# Fitting a nanobody to a helical archaeal protein

How do you cover a surface that is part grease and part charge? On the HTH cro/C1-type domain-containing protein from Thermoplasmata, the site is built mostly from helices that display nonpolar side chains among lysines, arginines and glutamates. A binder gains by hiding the former from water, but pays for any polar group it buries without a partner.

Our binder is a nanobody, and each candidate is an edited copy of the best design so far. All structures and binding effects here come from computation, with nothing measured. Residues are numbered sequentially along each chain, rather than by an antibody scheme.

Target sequence: MTFKTPCEKIVWNLLPAIRRELAISLINKQKLSQKEVAEKLGISEAAVSRYINGKRGGLGILKNEKVKNQIDKSAKKIINGNEEIVIKETCQVCKLLQTNEILIDIA

Starting nanobody: QVQLQESGGGLVQAGGSLRLSCAASGNTRNIGASGWYRQAPGKEREFVAGIRPGLTAYADSVKGRFTISRDNAKNTVYLQMNSLKPEDTAVYYCAAQDSRTEERYWGQGTQVTVSS

Modelled complex:
Amino acid sequence: MTFKTPCEKIVWNLLPAIRRELAISLINKQKLSQKEVAEKLGISEAAVSRYINGKRGGLGILKNEKVKNQIDKSAKKIINGNEEIVIKETCQVCKLLQTNEILIDIA
Amino acid sequence: QVQLQESGGGLVQAGGSLRLSCAASGNTRNIGASGWYRQAPGKEREFVAGIRPGLTAYADSVKGRFTISRDNAKNTVYLQMNSLKPEDTAVYYCAAQDSRTEERYWGQGTQVTVSS
């Protein structure tokens, strides 16, 4: 069994992990349909379905309480936002992970 | 839907430098992450370096010697390889991931050979 390195996981899986958690928050807490989530996040419906119907636990980014809270806050802003808001909020989550060196822990 | 083409490989003496290029063509609008892997004879393919907006990452074995960069206007990712060692000898593969579908694409590879 070959393990992927922490560096590899961060590069390839970070954005999908953030989007997965945003999608789950939008569906479970903001009650959007999978189609609405796909439209709001600018991802395919297949990707949304994979997030919702897949195993729990992406990169474990919700282990950190600041990240958990930011995901839910960002999801609320995305509901009434445009593409620029989605980009801004996704970047905020990414910066939070990088600035606090949380990426080392989840890799 | 996305094609990746590596170039810049070749034969170089130990201590030398090479710069690999990975040009992307096709439907590249949503490429969100790119990277380099390598595979030496008889070994598994291993991660070398990766890049996404605001983040670069390197395998420990190349950190400080290799630098990944991206030119968005040219849809090209580079790997600057300095202080090359014989153990860097491998076929180097470019990879990219579509941020919308999460589909990953691979190049055909370019040979790098480092002689002692």

At the outset, the nanobody's framework residues Tyr37 and Phe47 meet the target around Glu8, with Tyr37 hydrogen bonding to both Glu8 and Trp12. The binding loops CDR1 and CDR3 also touch the target's Trp12, while CDR2 lies along Cys7, Ile10, Val11 and Leu15.

## The CDR3 tip and the CDR2 loop

Arg100 to Asn, in CDR3, is predicted to be tolerated, with no real change. The arginine rests against the target's Ile43, whereas the asparagine cannot be placed with confidence, so the contacts do not explain the tie. The starting design stays.

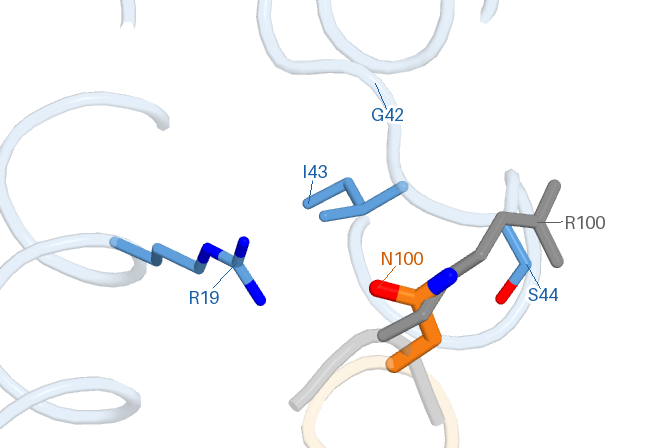
Arg100 to Asn near Arg19, Gly42, Ile43 and Ser44, with the old side chain gray, the new one orange and target residues blue. Only one of the repeated predictions is pictured each time, with dashes for its possible hydrogen bonds; some don't hold up in repeat predictions, and the text doesn't count them.

With Arg52 to Leu, in CDR2, the nanobody is predicted to bind more tightly. The arginine hydrogen bonds to the backbone of the target's Val11 and leans on Leu15. Leucine gives up that bond but nestles among Val11, Leu14 and Leu15, a greasy patch that probably suits it better than a charge. Elsewhere, the binder's Glu44 gains a salt bridge to the target's Lys4, and CDR3 loses its polar links to Arg50. This becomes the best design so far.

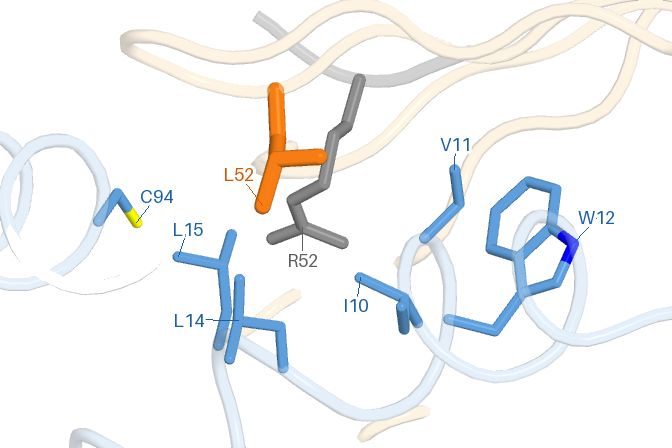
Arg52 to Leu among the target's Ile10, Val11, Trp12, Leu14, Leu15 and Cys94.

Next door, Pro53 to Ala is predicted to be damaging. The proline touches the target's Cys91, and the alanine version has no reliable pose. Proline's ring may both supply contact and hold CDR2 in shape, so it stays.

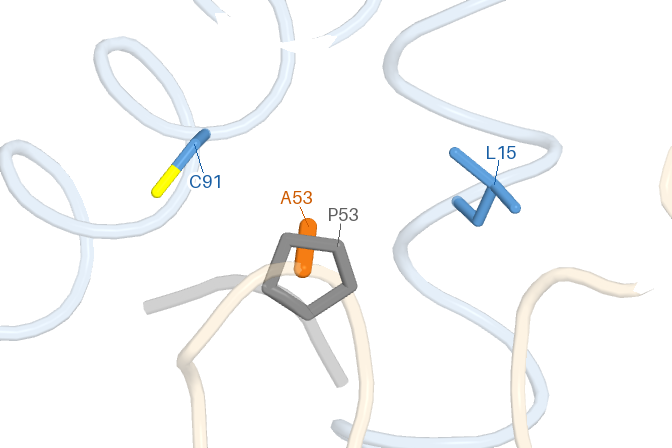
Pro53 to Ala beside the target's Leu15 and Cys91.

## Facing the target's Val11 and Trp12

Ala96 to Val, at the base of CDR3, is predicted to make little difference. Both side chains only graze the target's Trp12, so the added carbons apparently find nothing to cover. The edit is not kept.

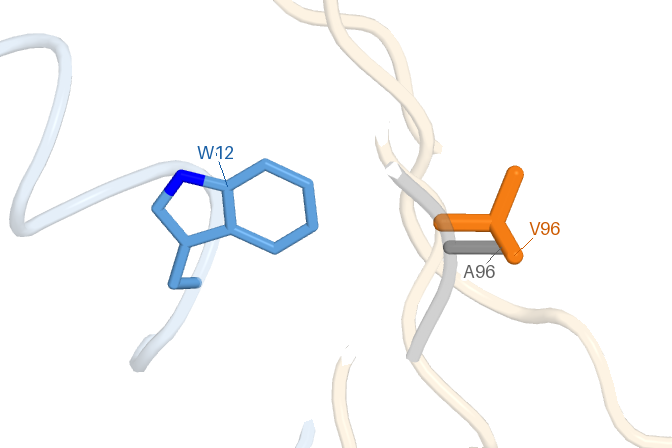
Ala96 to Val near the target's Trp12.

The candidate with Gly50 to Phe, in CDR2, is predicted to bind much more weakly. Glycine just brushes the target's Val11, and with phenylalanine there is no trustworthy pose. There may simply be no room for a ring here.

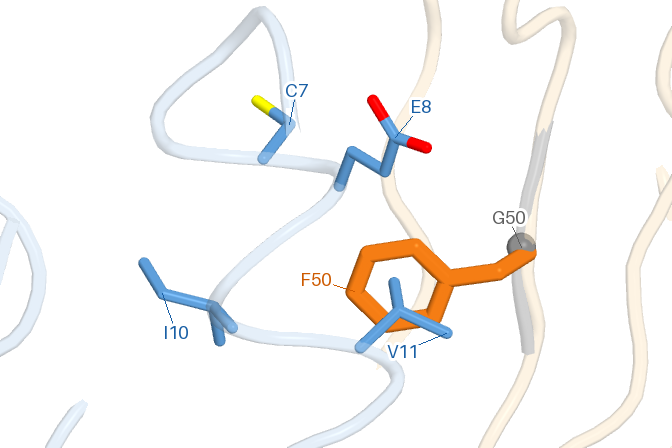
Gly50 to Phe, laid onto the earlier design's pose, with the target's Cys7, Glu8, Ile10 and Val11.

Pairing Gly50 to Leu with Leu55 to Tyr, both in CDR2, is predicted to be severely damaging. Beforehand, Gly50 skims the target's Val11 and Leu55 contacts Gln98; afterwards, neither position can be placed reliably. Crowding at position 50 would fit both candidates, but the tyrosine may share the blame. The binder keeps Gly50 and Leu55.

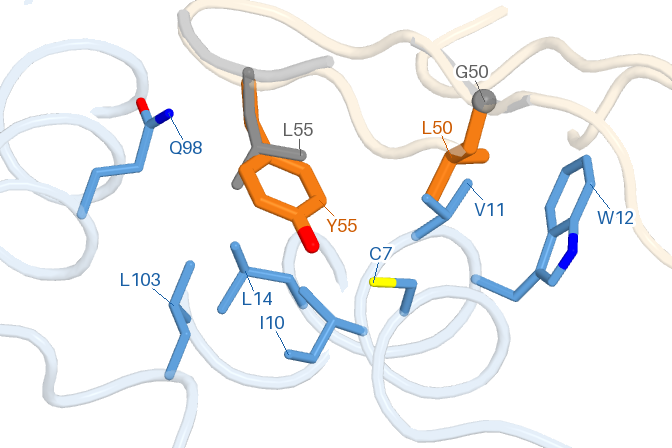
Gly50 to Leu and Leu55 to Tyr, laid onto the earlier design's pose, with target residues including Val11, Gln98 and Leu103.

## CDR3 and CDR1 along the target's helices

Ser99 to Ile, in CDR3, is predicted to be advantageous. Serine hydrogen bonds to the target's Arg19, while isoleucine lies against both Arg19 and Leu15. An arginine has a nonpolar stalk beneath its charged tip, and covering that along with a leucine plausibly outweighs the lost bond. The binder's Arg100 also gains a salt bridge to the target's Glu83, as Glu102 loses one to Arg56. The best design so far now carries Leu52 and Ile99.

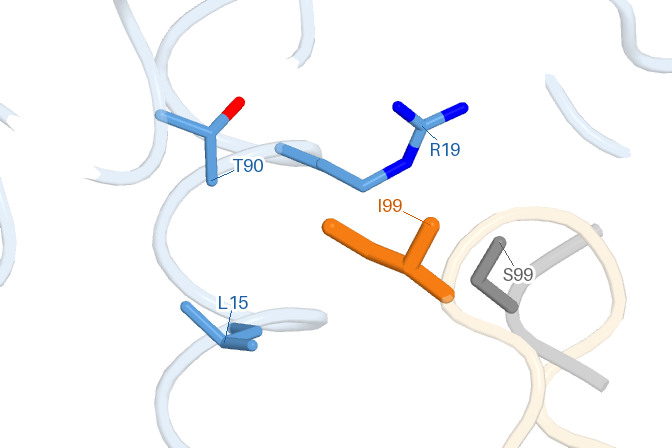
Ser99 to Ile with the target's Leu15, Arg19 and Thr90.

Gly35 to Ile, in CDR1, leaves predicted binding about the same. Glycine hardly reaches the target's Trp12, and isoleucine meets both Trp12 and Val11. But the binder's Ala33 loses its hold on those same residues, so this may be mostly an exchange of contacts. Gly35 stays.

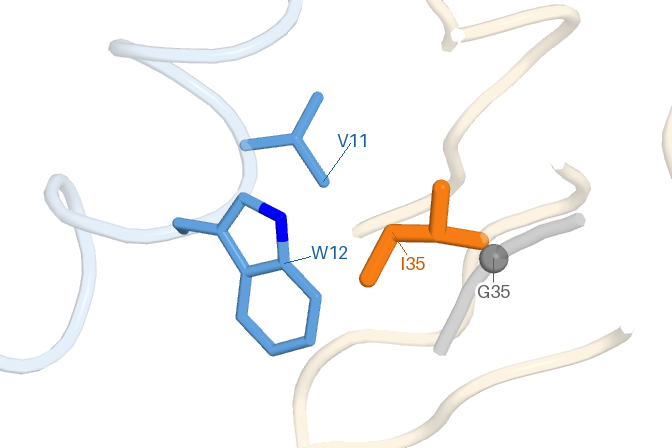
Gly35 to Ile against the target's Val11 and Trp12.

Gln97 to Arg, in CDR3, yields a nanobody predicted to bind far more weakly. Glutamine lies against the target's Trp12 and hydrogen bonds to its backbone. With arginine the pose shifts, and the new side chain only glances off the target's Ile106. A longer, charged residue apparently cannot reproduce that fit, and the edit is dropped.

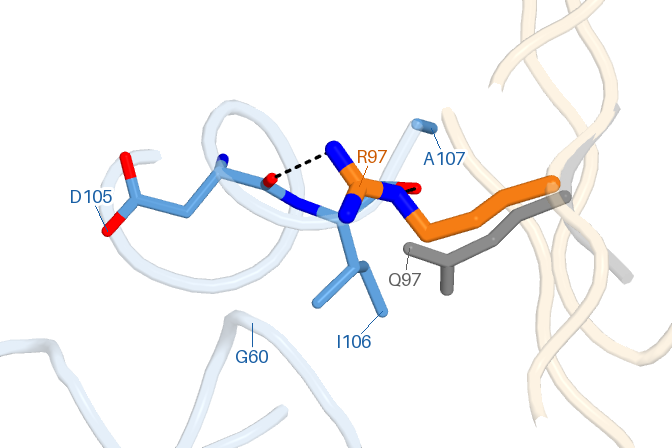
Gln97 to Arg, with the old binder laid onto the new pose, near the target's Gly60, Asp105, Ile106 and Ala107.

Together, Ala57 to Phe in CDR2 and Ile99 to Trp in CDR3 are predicted to be neutral. Alanine touches only the target's Cys7, whereas phenylalanine extends to Ile10, Val11 and Leu103. Tryptophan retains Leu15 and Arg19, adds Val86, and makes a backbone hydrogen bond to Arg19. The richer contacts do not account for the flat result, and the two effects cannot be separated. Neither edit is carried forward from this candidate.

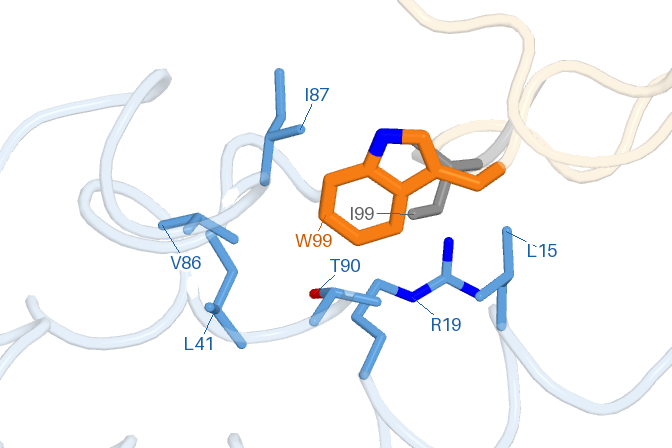
Ile99 to Trp among the target's Leu15, Arg19, Leu41, Val86, Ile87 and Thr90.

## Beside the target's Cys91 and Trp12

With Pro53 to Ile, the design is predicted to bind more weakly. Isoleucine keeps proline's contact with the target's Cys91, reaches Lys95 and forms a backbone hydrogen bond to Gln98, but the binder's Ile99 loses touch with Arg19. Since even a larger nonpolar residue falls short, proline's backbone geometry may be what counts. Pro53 remains.

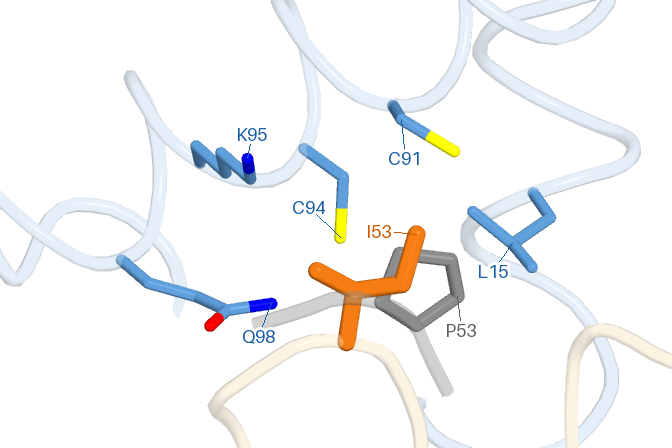
Pro53 to Ile with the target's Leu15, Cys91, Cys94, Lys95 and Gln98.

Gln97 to Trp is predicted to be very damaging and is set aside. Glutamine's contact and backbone hydrogen bond with the target's Trp12 give way to an uncertain pose. As with arginine, a larger residue seems unable to stand in for this compact amide.

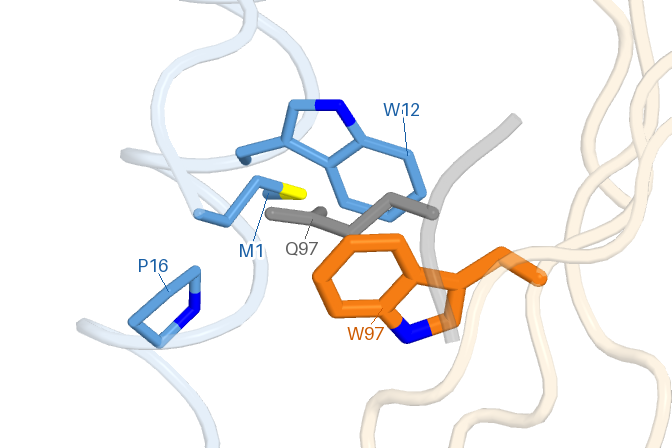
Gln97 to Trp near the target's Met1, Trp12 and Pro16.

Pro53 to Ala, now in the design carrying Ile99, is predicted to weaken binding greatly. Proline's contact with the target's Cys91 is again replaced by a pose too doubtful to read. This reinforces the inference that the ring supports the loop, and proline is retained.

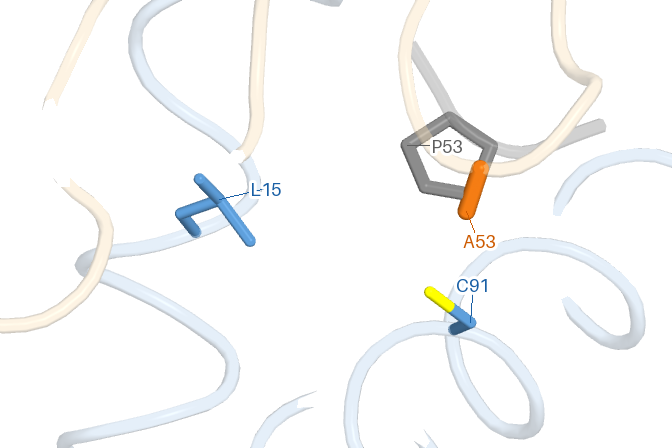
Pro53 to Ala in the Ile99 design, beside the target's Leu15 and Cys91.

## The target's N-terminus and first helix

Arg104 to Tyr, in CDR3, is predicted to be tolerated, without a gain. Arginine touches the target's Trp12, and tyrosine adds Met1 and Phe3. These lie in the terminal loop, which may be too mobile to reward contact. Arg104 stays.

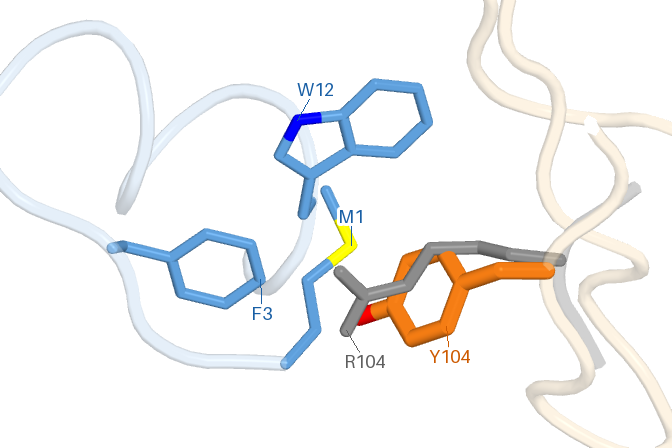
Arg104 to Tyr with the target's Met1, Phe3 and Trp12.

Combining Leu52 to Val with Arg104 to Leu leaves predicted binding essentially unchanged. The shorter valine holds the target's Val11 and Cys94 but lets go of Leu14 and Leu15. Leu104, like tyrosine, adds Met1 and Phe3 to the Trp12 contact. The edits could each be neutral or could offset one another, and neither is adopted.

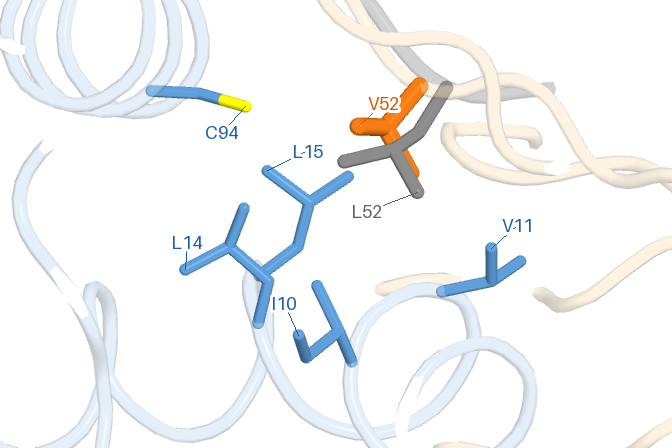
Leu52 to Val among the target's Ile10, Val11, Leu14, Leu15 and Cys94.

The candidate with Gly32 to Met in CDR1 and Ala57 to Phe in CDR2 is predicted to bind much more tightly. Glycine only skirts the target's Leu15, while methionine reaches Ile87. Phenylalanine spreads from Cys7 onto Ile10 and Val11, and the binder's Pro53 and Leu55 gain contacts along the target's Cys94 to Leu97 stretch. Broader nonpolar cover is a likely cause, but neither edit is tested alone, and Phe57 brought no net gain alongside Trp99. Both edits are kept.

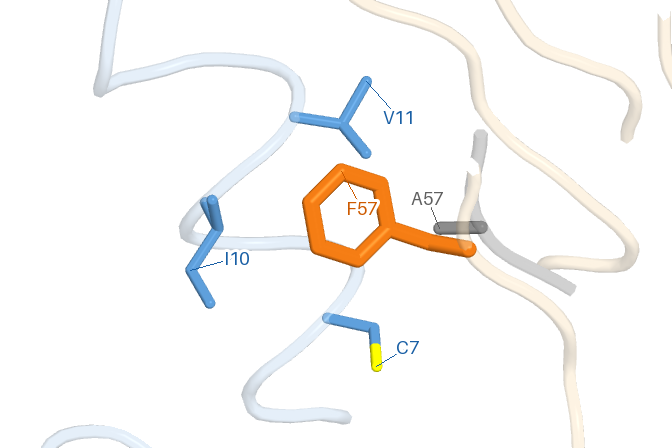
Ala57 to Phe against the target's Cys7, Ile10 and Val11.

## The assembled interface

The best design overall carries Gly32 to Met, Arg52 to Leu, Ala57 to Phe and Ser99 to Ile. It is predicted to bind much more tightly than the start, with a confidently modelled interface.

Final nanobody: QVQLQESGGGLVQAGGSLRLSCAASGNTRNIMASGWYRQAPGKEREFVAGILPGLTFYADSVKGRFTISRDNAKNTVYLQMNSLKPEDTAVYYCAAQDIRTEERYWGQGTQVTVSS

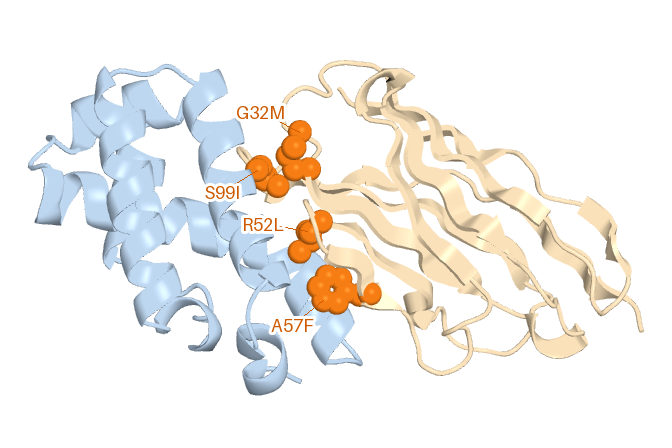
The whole final complex, with the target pale blue, the binder pale orange and side chains that differ from the start as orange spheres.

## What this target wants from a binder

The predictions favor nonpolar side chains over the target's helices: leucine at binder position 52 for Val11, Leu14 and Leu15, and isoleucine at 99 for Leu15 and Arg19. They also favor Met32 and Phe57 as a pair, covering the target's Ile87 and its Cys7, Ile10 and Val11.

The modelled interface keeps polar partners too. The binder's Gln97 and Tyr37 hydrogen bond to the target's Trp12, Tyr37 also to Glu8, while Arg29 pairs with the target's Glu83 and Glu84, and Glu44 with Lys4.

The predictions argue against replacing the binder's Pro53 or Gln97, or adding bulk at Gly50. Larger or greasier residues at binder positions 35, 96 and 104 bring no expected gain, so extra contact alone is a poor guide.